The binder, a nanobody, covered a surface of helices and adjoining loops on the probable GTP-binding protein EngB from Verrucomicrobiota, where aromatic and aliphatic side chains lay among charged ones. All structures and binding effects were computed with a model rather than measured.

Target sequence: MKIDSARFIASATDLEACPPSNQPEFAFVGRSNVGKSSLINMLTNSKQLAKTSGTPGKTKLINLFRINNAWTLVDLPGYGYAKLSKQKQHDFNIHVSEYLNERENLKHIFLLVDSMLEPLDGDLAFAEWLQECGLPYSIIFTKTDRSSDAKVKNHSGQFLQGCEAWGLKPHNTYSCSAKTKQGRGQIMKWIESQLPKKKKGKTSPTINVGWMKKR

Starting nanobody, numbered sequentially along the chain: QVQLQESGGGLVQPGGSLRLSCAASGFTVGNRIMSWVRQAPGEGREWVSDISVDGGGTFYADSVKGRFTIARDNVKNTLYLLMDSLKSDDTAVYYCARTSRFYPPLSVSELSHWGQGTQVTVSS

The first candidate, V53Y, gave no change in predicted binding. In CDR2, Val53 had rested against the target's Tyr81, Asp121 and Gly122, whereas tyrosine met Gly122 and Ala125. The larger ring appeared to exchange contacts without net benefit, and the starting design remained the running best.

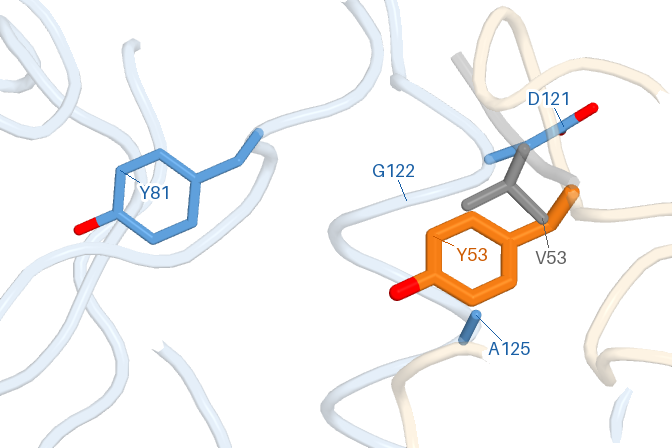
V53Y, with the old side chain in gray, the new one in orange, and target residues Tyr81, Asp121, Gly122 and Ala125 in blue. Only one of the repeated predictions is pictured each time, with dashes for its possible hydrogen bonds; the text follows the consensus of the predictions, so the two can differ.

The candidate combining T28P and Y103F was predicted to be beneficial. In CDR1, proline stayed against the target's Trp166 but gave up threonine's hydrogen bond to it. In CDR3, Phe103 kept tyrosine's contacts with target helix residues His90, Asn93, Ile94 and Ser97, suggesting that the hydroxyl was dispensable. The contacts did not explain the gain. Both replacements were carried forward.

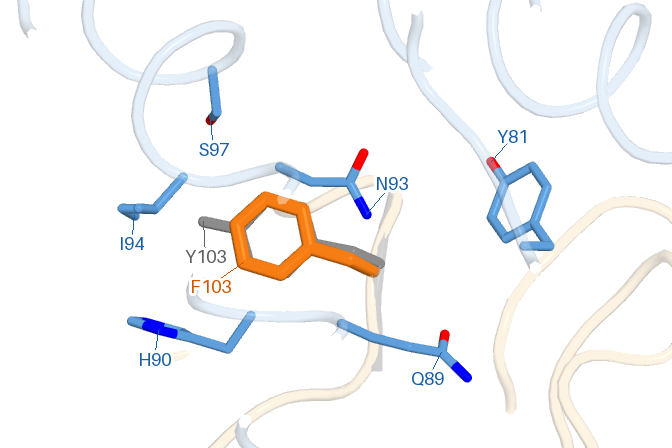
Y103F beside target residues His90, Asn93, Ile94 and Ser97.

Following N31L, R101Y and L106R, the complex showed improved predicted binding. Leu31 in CDR1 retained the target's Leu124 and Ala125, plausibly better partners for leucine than for asparagine, and added Asp121. In CDR3, Tyr101 only grazed the target, as arginine had. Arg106 traded leucine's contacts with the target's Lys86 and Gln87 for a hydrogen bond to His90. All three replacements were kept, their separate contributions unresolved.

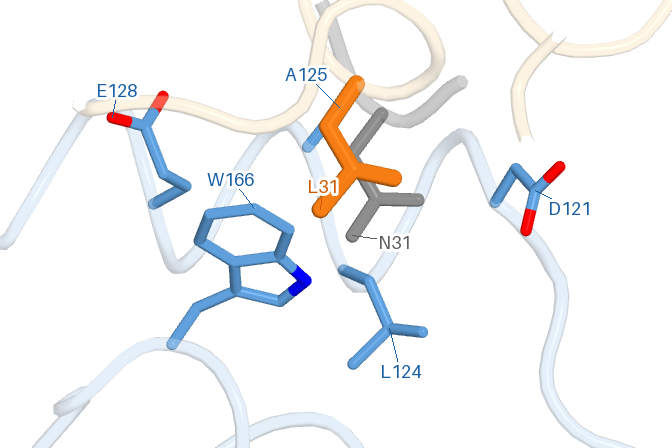
N31L beside target residues Asp121, Leu124 and Ala125.

Against the target, the form carrying P28M, R32Y and R98T was predicted to perform far worse than the running best. It could not be placed reliably, so its contacts were unknown. Pro28 had touched the target's Trp166, while Arg32 in CDR1 had formed salt bridges with the target's Glu128 and Glu132, and Arg98 in CDR3 with Glu132. Removing both positive charges from this acidic patch was a likely cause.

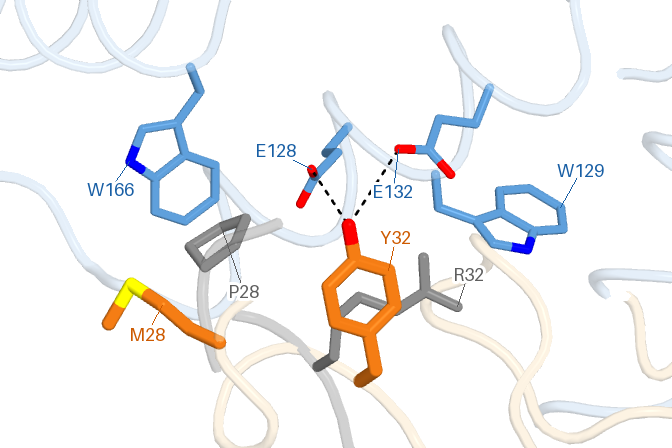
R32Y and P28M with target residues Glu128, Trp129, Glu132 and Trp166.

Binding after R32Y, G56M and P104T was predicted to be greatly reduced, again without a dependable binding geometry. Tyrosine could not supply the salt bridges of Arg32. Gly56 in CDR2 had hydrogen-bonded through its backbone to the target's Tyr81 and Gln89, a close approach that may have left no room for methionine. Pro104 in CDR3 had lain against the target's Lys86 and Gln89. Any of the three replacements could have been responsible.

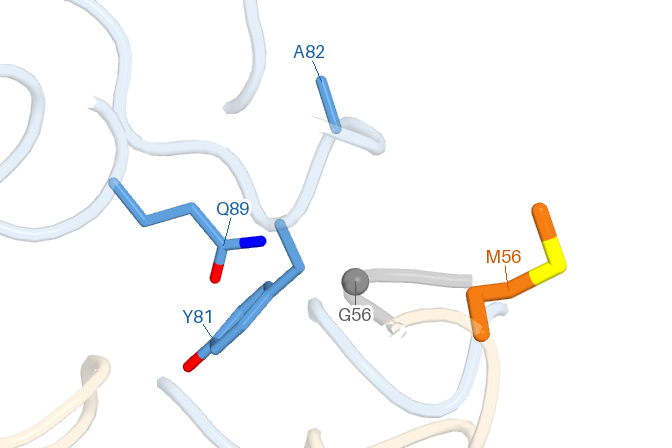
G56M laid onto the earlier design's pose, near target residues Tyr81, Ala82 and Gln89.

The reversions P28T and R106L together left predicted binding about the same. Thr28 still touched the target's Trp166, and Leu106 regained Lys86 and Gln87 on the target while losing the hydrogen bond to His90. The earlier gains may therefore have owed more to the accompanying replacements, unless the reversions offset each other. Pro28 and Arg106 stayed.

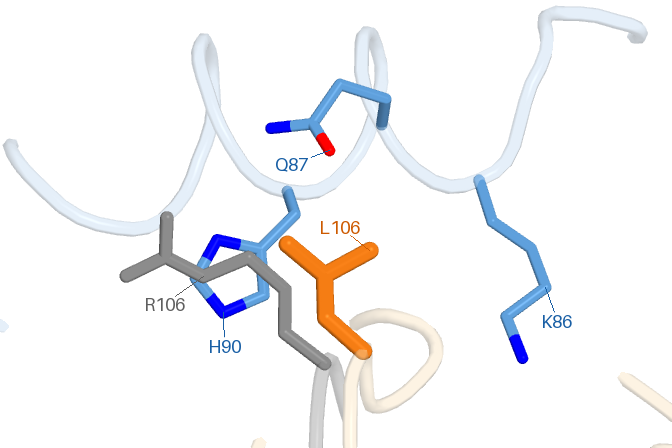
R106L beside target residues Lys86, Gln87 and His90.

The computed verdict on V53I was that it was inconsequential. Valine had contacted the target's Tyr81, Asp121 and Ala125, whereas isoleucine kept only Tyr81. The extra carbon seemed to offer nothing, and valine was retained.

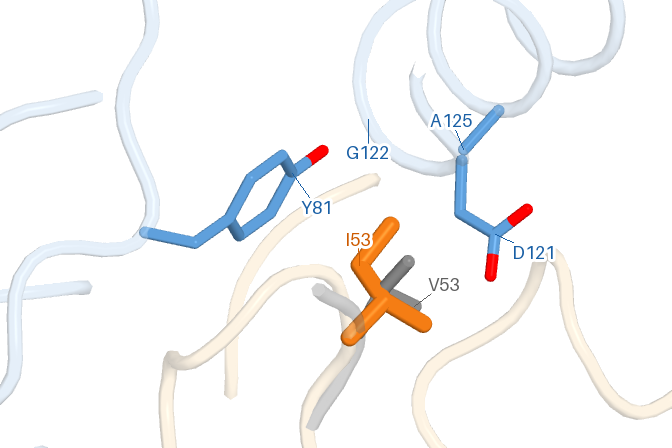
V53I with target residues Tyr81, Asp121, Gly122 and Ala125.

Following F27V and F103R, modelled binding was severely impaired, and no trustworthy arrangement of the complex emerged. Phe27 in CDR1 had only brushed the target's Trp166, but Phe103 had lain along the target helix from His90 to Ser97. A flexible, charged arginine was probably a poor substitute for that ring, although valine might also have disturbed CDR1.

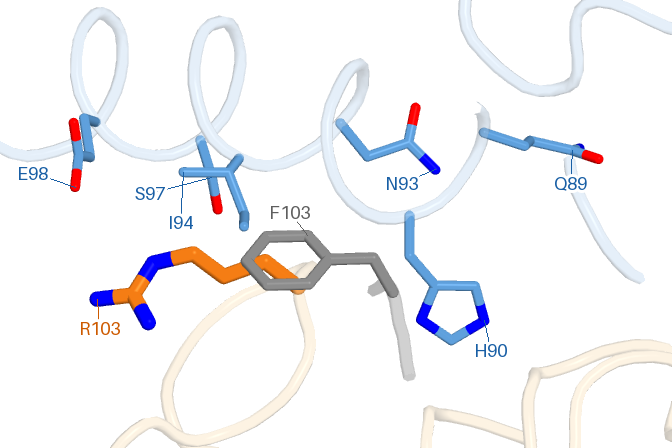
F103R with target residues His90, Asn93, Ile94 and Ser97.

The form with P28V and V53M performed worse than the running best in the prediction. Val28 preserved the contact with the target's Trp166, while Met53 kept the target's Tyr81 and Ala125 and exchanged Asp121 for Gly122. These modest shifts did not clearly account for the decline.

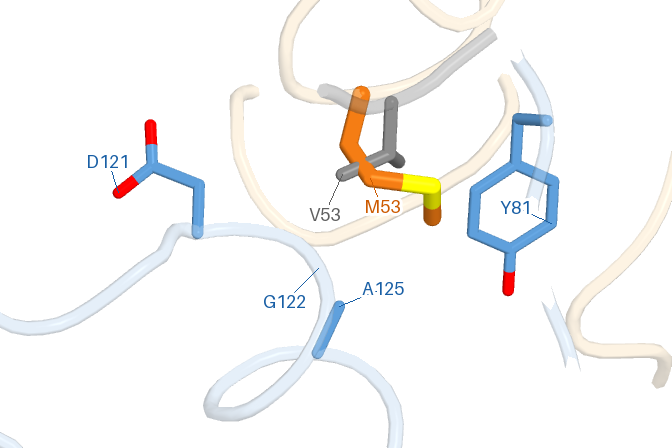
V53M with target residues Tyr81, Asp121, Gly122 and Ala125.

Predicted binding after L31R, F103Y and R106D fell sharply. The binder's new Arg31 formed a salt bridge with the target's Asp121 but lost Ala125, and Tyr103 kept the same helix partners as phenylalanine. Asp106 still touched the target's His90 but no longer hydrogen-bonded to it. The binder's Asp54 also came close to the like-charged Asp121. The added salt bridge apparently could not make up for the other changes.

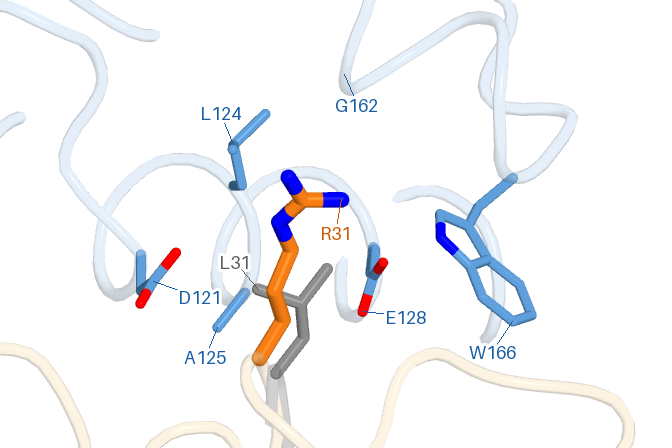
L31R beside target residues Asp121, Leu124, Ala125 and Glu128.

F27D, F59L and P105E yielded a far worse predicted binder whose position on the target was uncertain. Phe27 had made only marginal contact, Phe59 in CDR2 had covered the target's Ser85, Lys86 and Gln89, and the backbone of Pro105 in CDR3 had hydrogen-bonded to that lysine. Lost aromatic packing, a looser CDR3 and added negative charge were all possible causes.

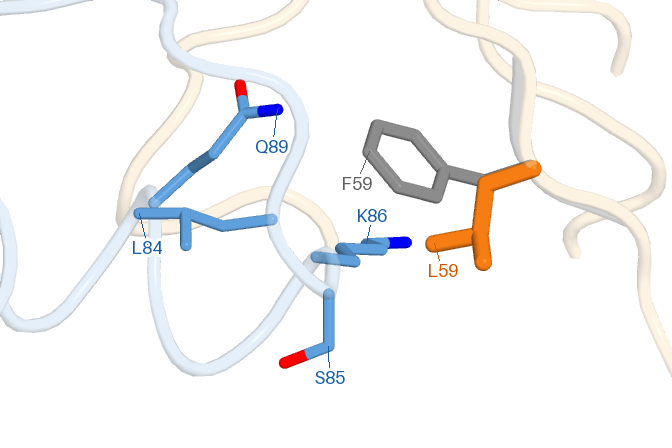
F59L laid onto the earlier design's pose, near target residues Ser85, Lys86 and Gln89.

The candidate with R106G and E110V was computed to be strongly detrimental. Arg106 had hydrogen-bonded to the target's His90 and Glu110 had just reached it, but neither CDR3 position now held a stable contact. The binder also lost the salt bridge from Asp50 to the target's Lys86 and the backbone bond from Gly56 to the target's Tyr81, suggesting that the disturbance spread to CDR2.

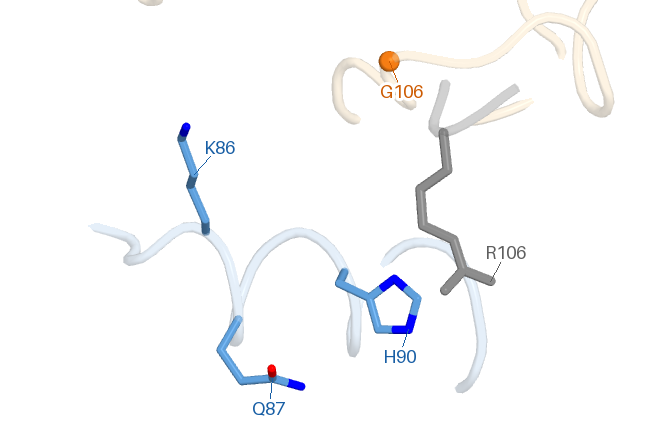
R106G beside target residues Lys86, Gln87 and His90.

Following I33P, the complex showed greatly improved predicted binding. Ile33 in CDR1 had scarcely reached the target's Tyr81, and proline made no lasting contact, so the effect was probably indirect. Proline restricts the backbone and may have favored a loop shape suited to this surface. Binder residues Arg32, Asp54 and Tyr101 gained contacts with the target's Trp129, Tyr81 and Ile94, respectively, although others were lost, including the backbone hydrogen bond from binder Phe102 to Tyr81. Pro33 joined the running best.

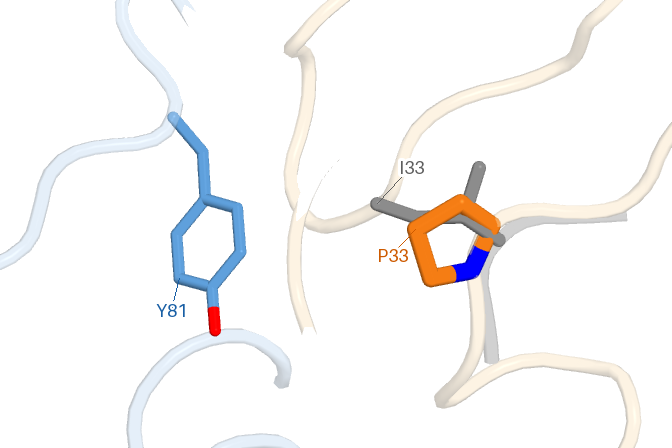
I33P near target residue Tyr81.

Against the target, the F59G form was expected to bind worse than the running best. Removing the ring ended its packing on the target's Ser85 and Lys86. That lysine also lost its contact with the binder's framework Trp47 and its salt bridge with Asp50, so Phe59 probably helped hold it among those partners.

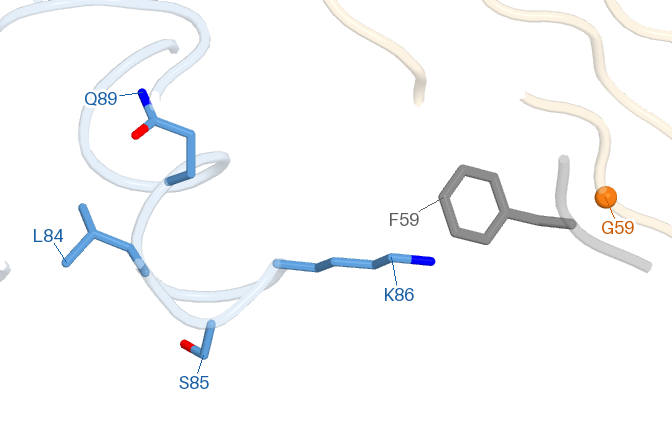
F59G with target residues Leu84, Ser85, Lys86 and Gln89.

Binding after G56A, S100L and P104Y was much reduced in the model. Ala56 lost glycine's backbone hydrogen bonds to the target's Tyr81 and Gln89. In CDR3, Leu100 preserved serine's backbone bond to the target's Trp129, while Tyr104 kept the target's Lys86 but lost Gln89. The result fitted a need for glycine at binder position 56, although that position was never changed alone.

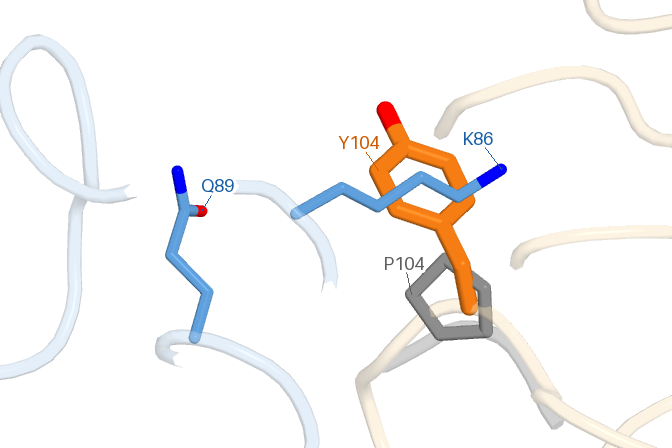
P104Y beside target residues Lys86 and Gln89.

S100V alone gave a worse predicted binder. The backbone bond to the target's Trp129 survived, but binder residues Arg32 and Phe102 lost contact with the target's Trp129 and Ser97, respectively. The branched side chain may have displaced its neighbors, and serine was retained.

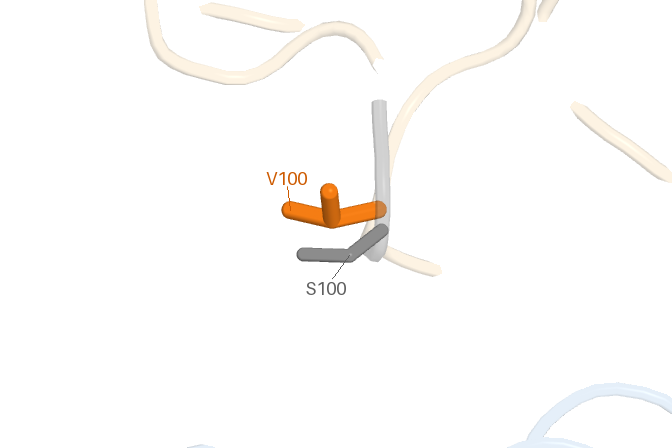
S100V, with no target residue close enough to be drawn.

The best design overall carried T28P, N31L, I33P, R101Y, Y103F and L106R. It was predicted to bind far better than the starting nanobody, with a confidently modelled interface.

Final sequence: QVQLQESGGGLVQPGGSLRLSCAASGFPVGLRPMSWVRQAPGEGREWVSDISVDGGGTFYADSVKGRFTIARDNVKNTLYLLMDSLKSDDTAVYYCARTSYFFPPRSVSELSHWGQGTQVTVSS

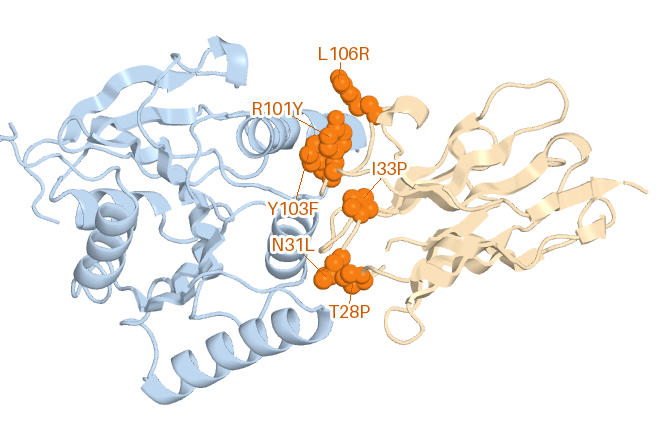
The final complex, with the target in pale blue, the binder in pale orange, and side chains that differ from the start as orange spheres.

The predictions favored a binder with aromatic rings in CDR3: Phe102, never varied, among the target's Tyr79, Tyr81, Phe126 and Trp129, and Phe103 along the helix bearing His90 and Ile94. Complementary charges surrounded them, with binder Arg32 and Arg98 facing the target's Glu128 and Glu132 patch, Asp50 facing the target's Lys86, and Asp54 facing the target's Arg31. Single replacements supported proline at binder position 33, an aromatic ring at 59 and serine over valine at 100. Combined replacements suggested, less firmly, leucine at 31, glycine at 56 and proline at 104, with either arginine or leucine acceptable at 106. Larger side chains at 53 brought no predicted benefit. The candidates to avoid, by these predictions, were those that removed the arginines facing the acidic patch, gave position 56 a side chain, took the ring from 59 or 103, or left positions 106 and 110 out of contact with the target's His90.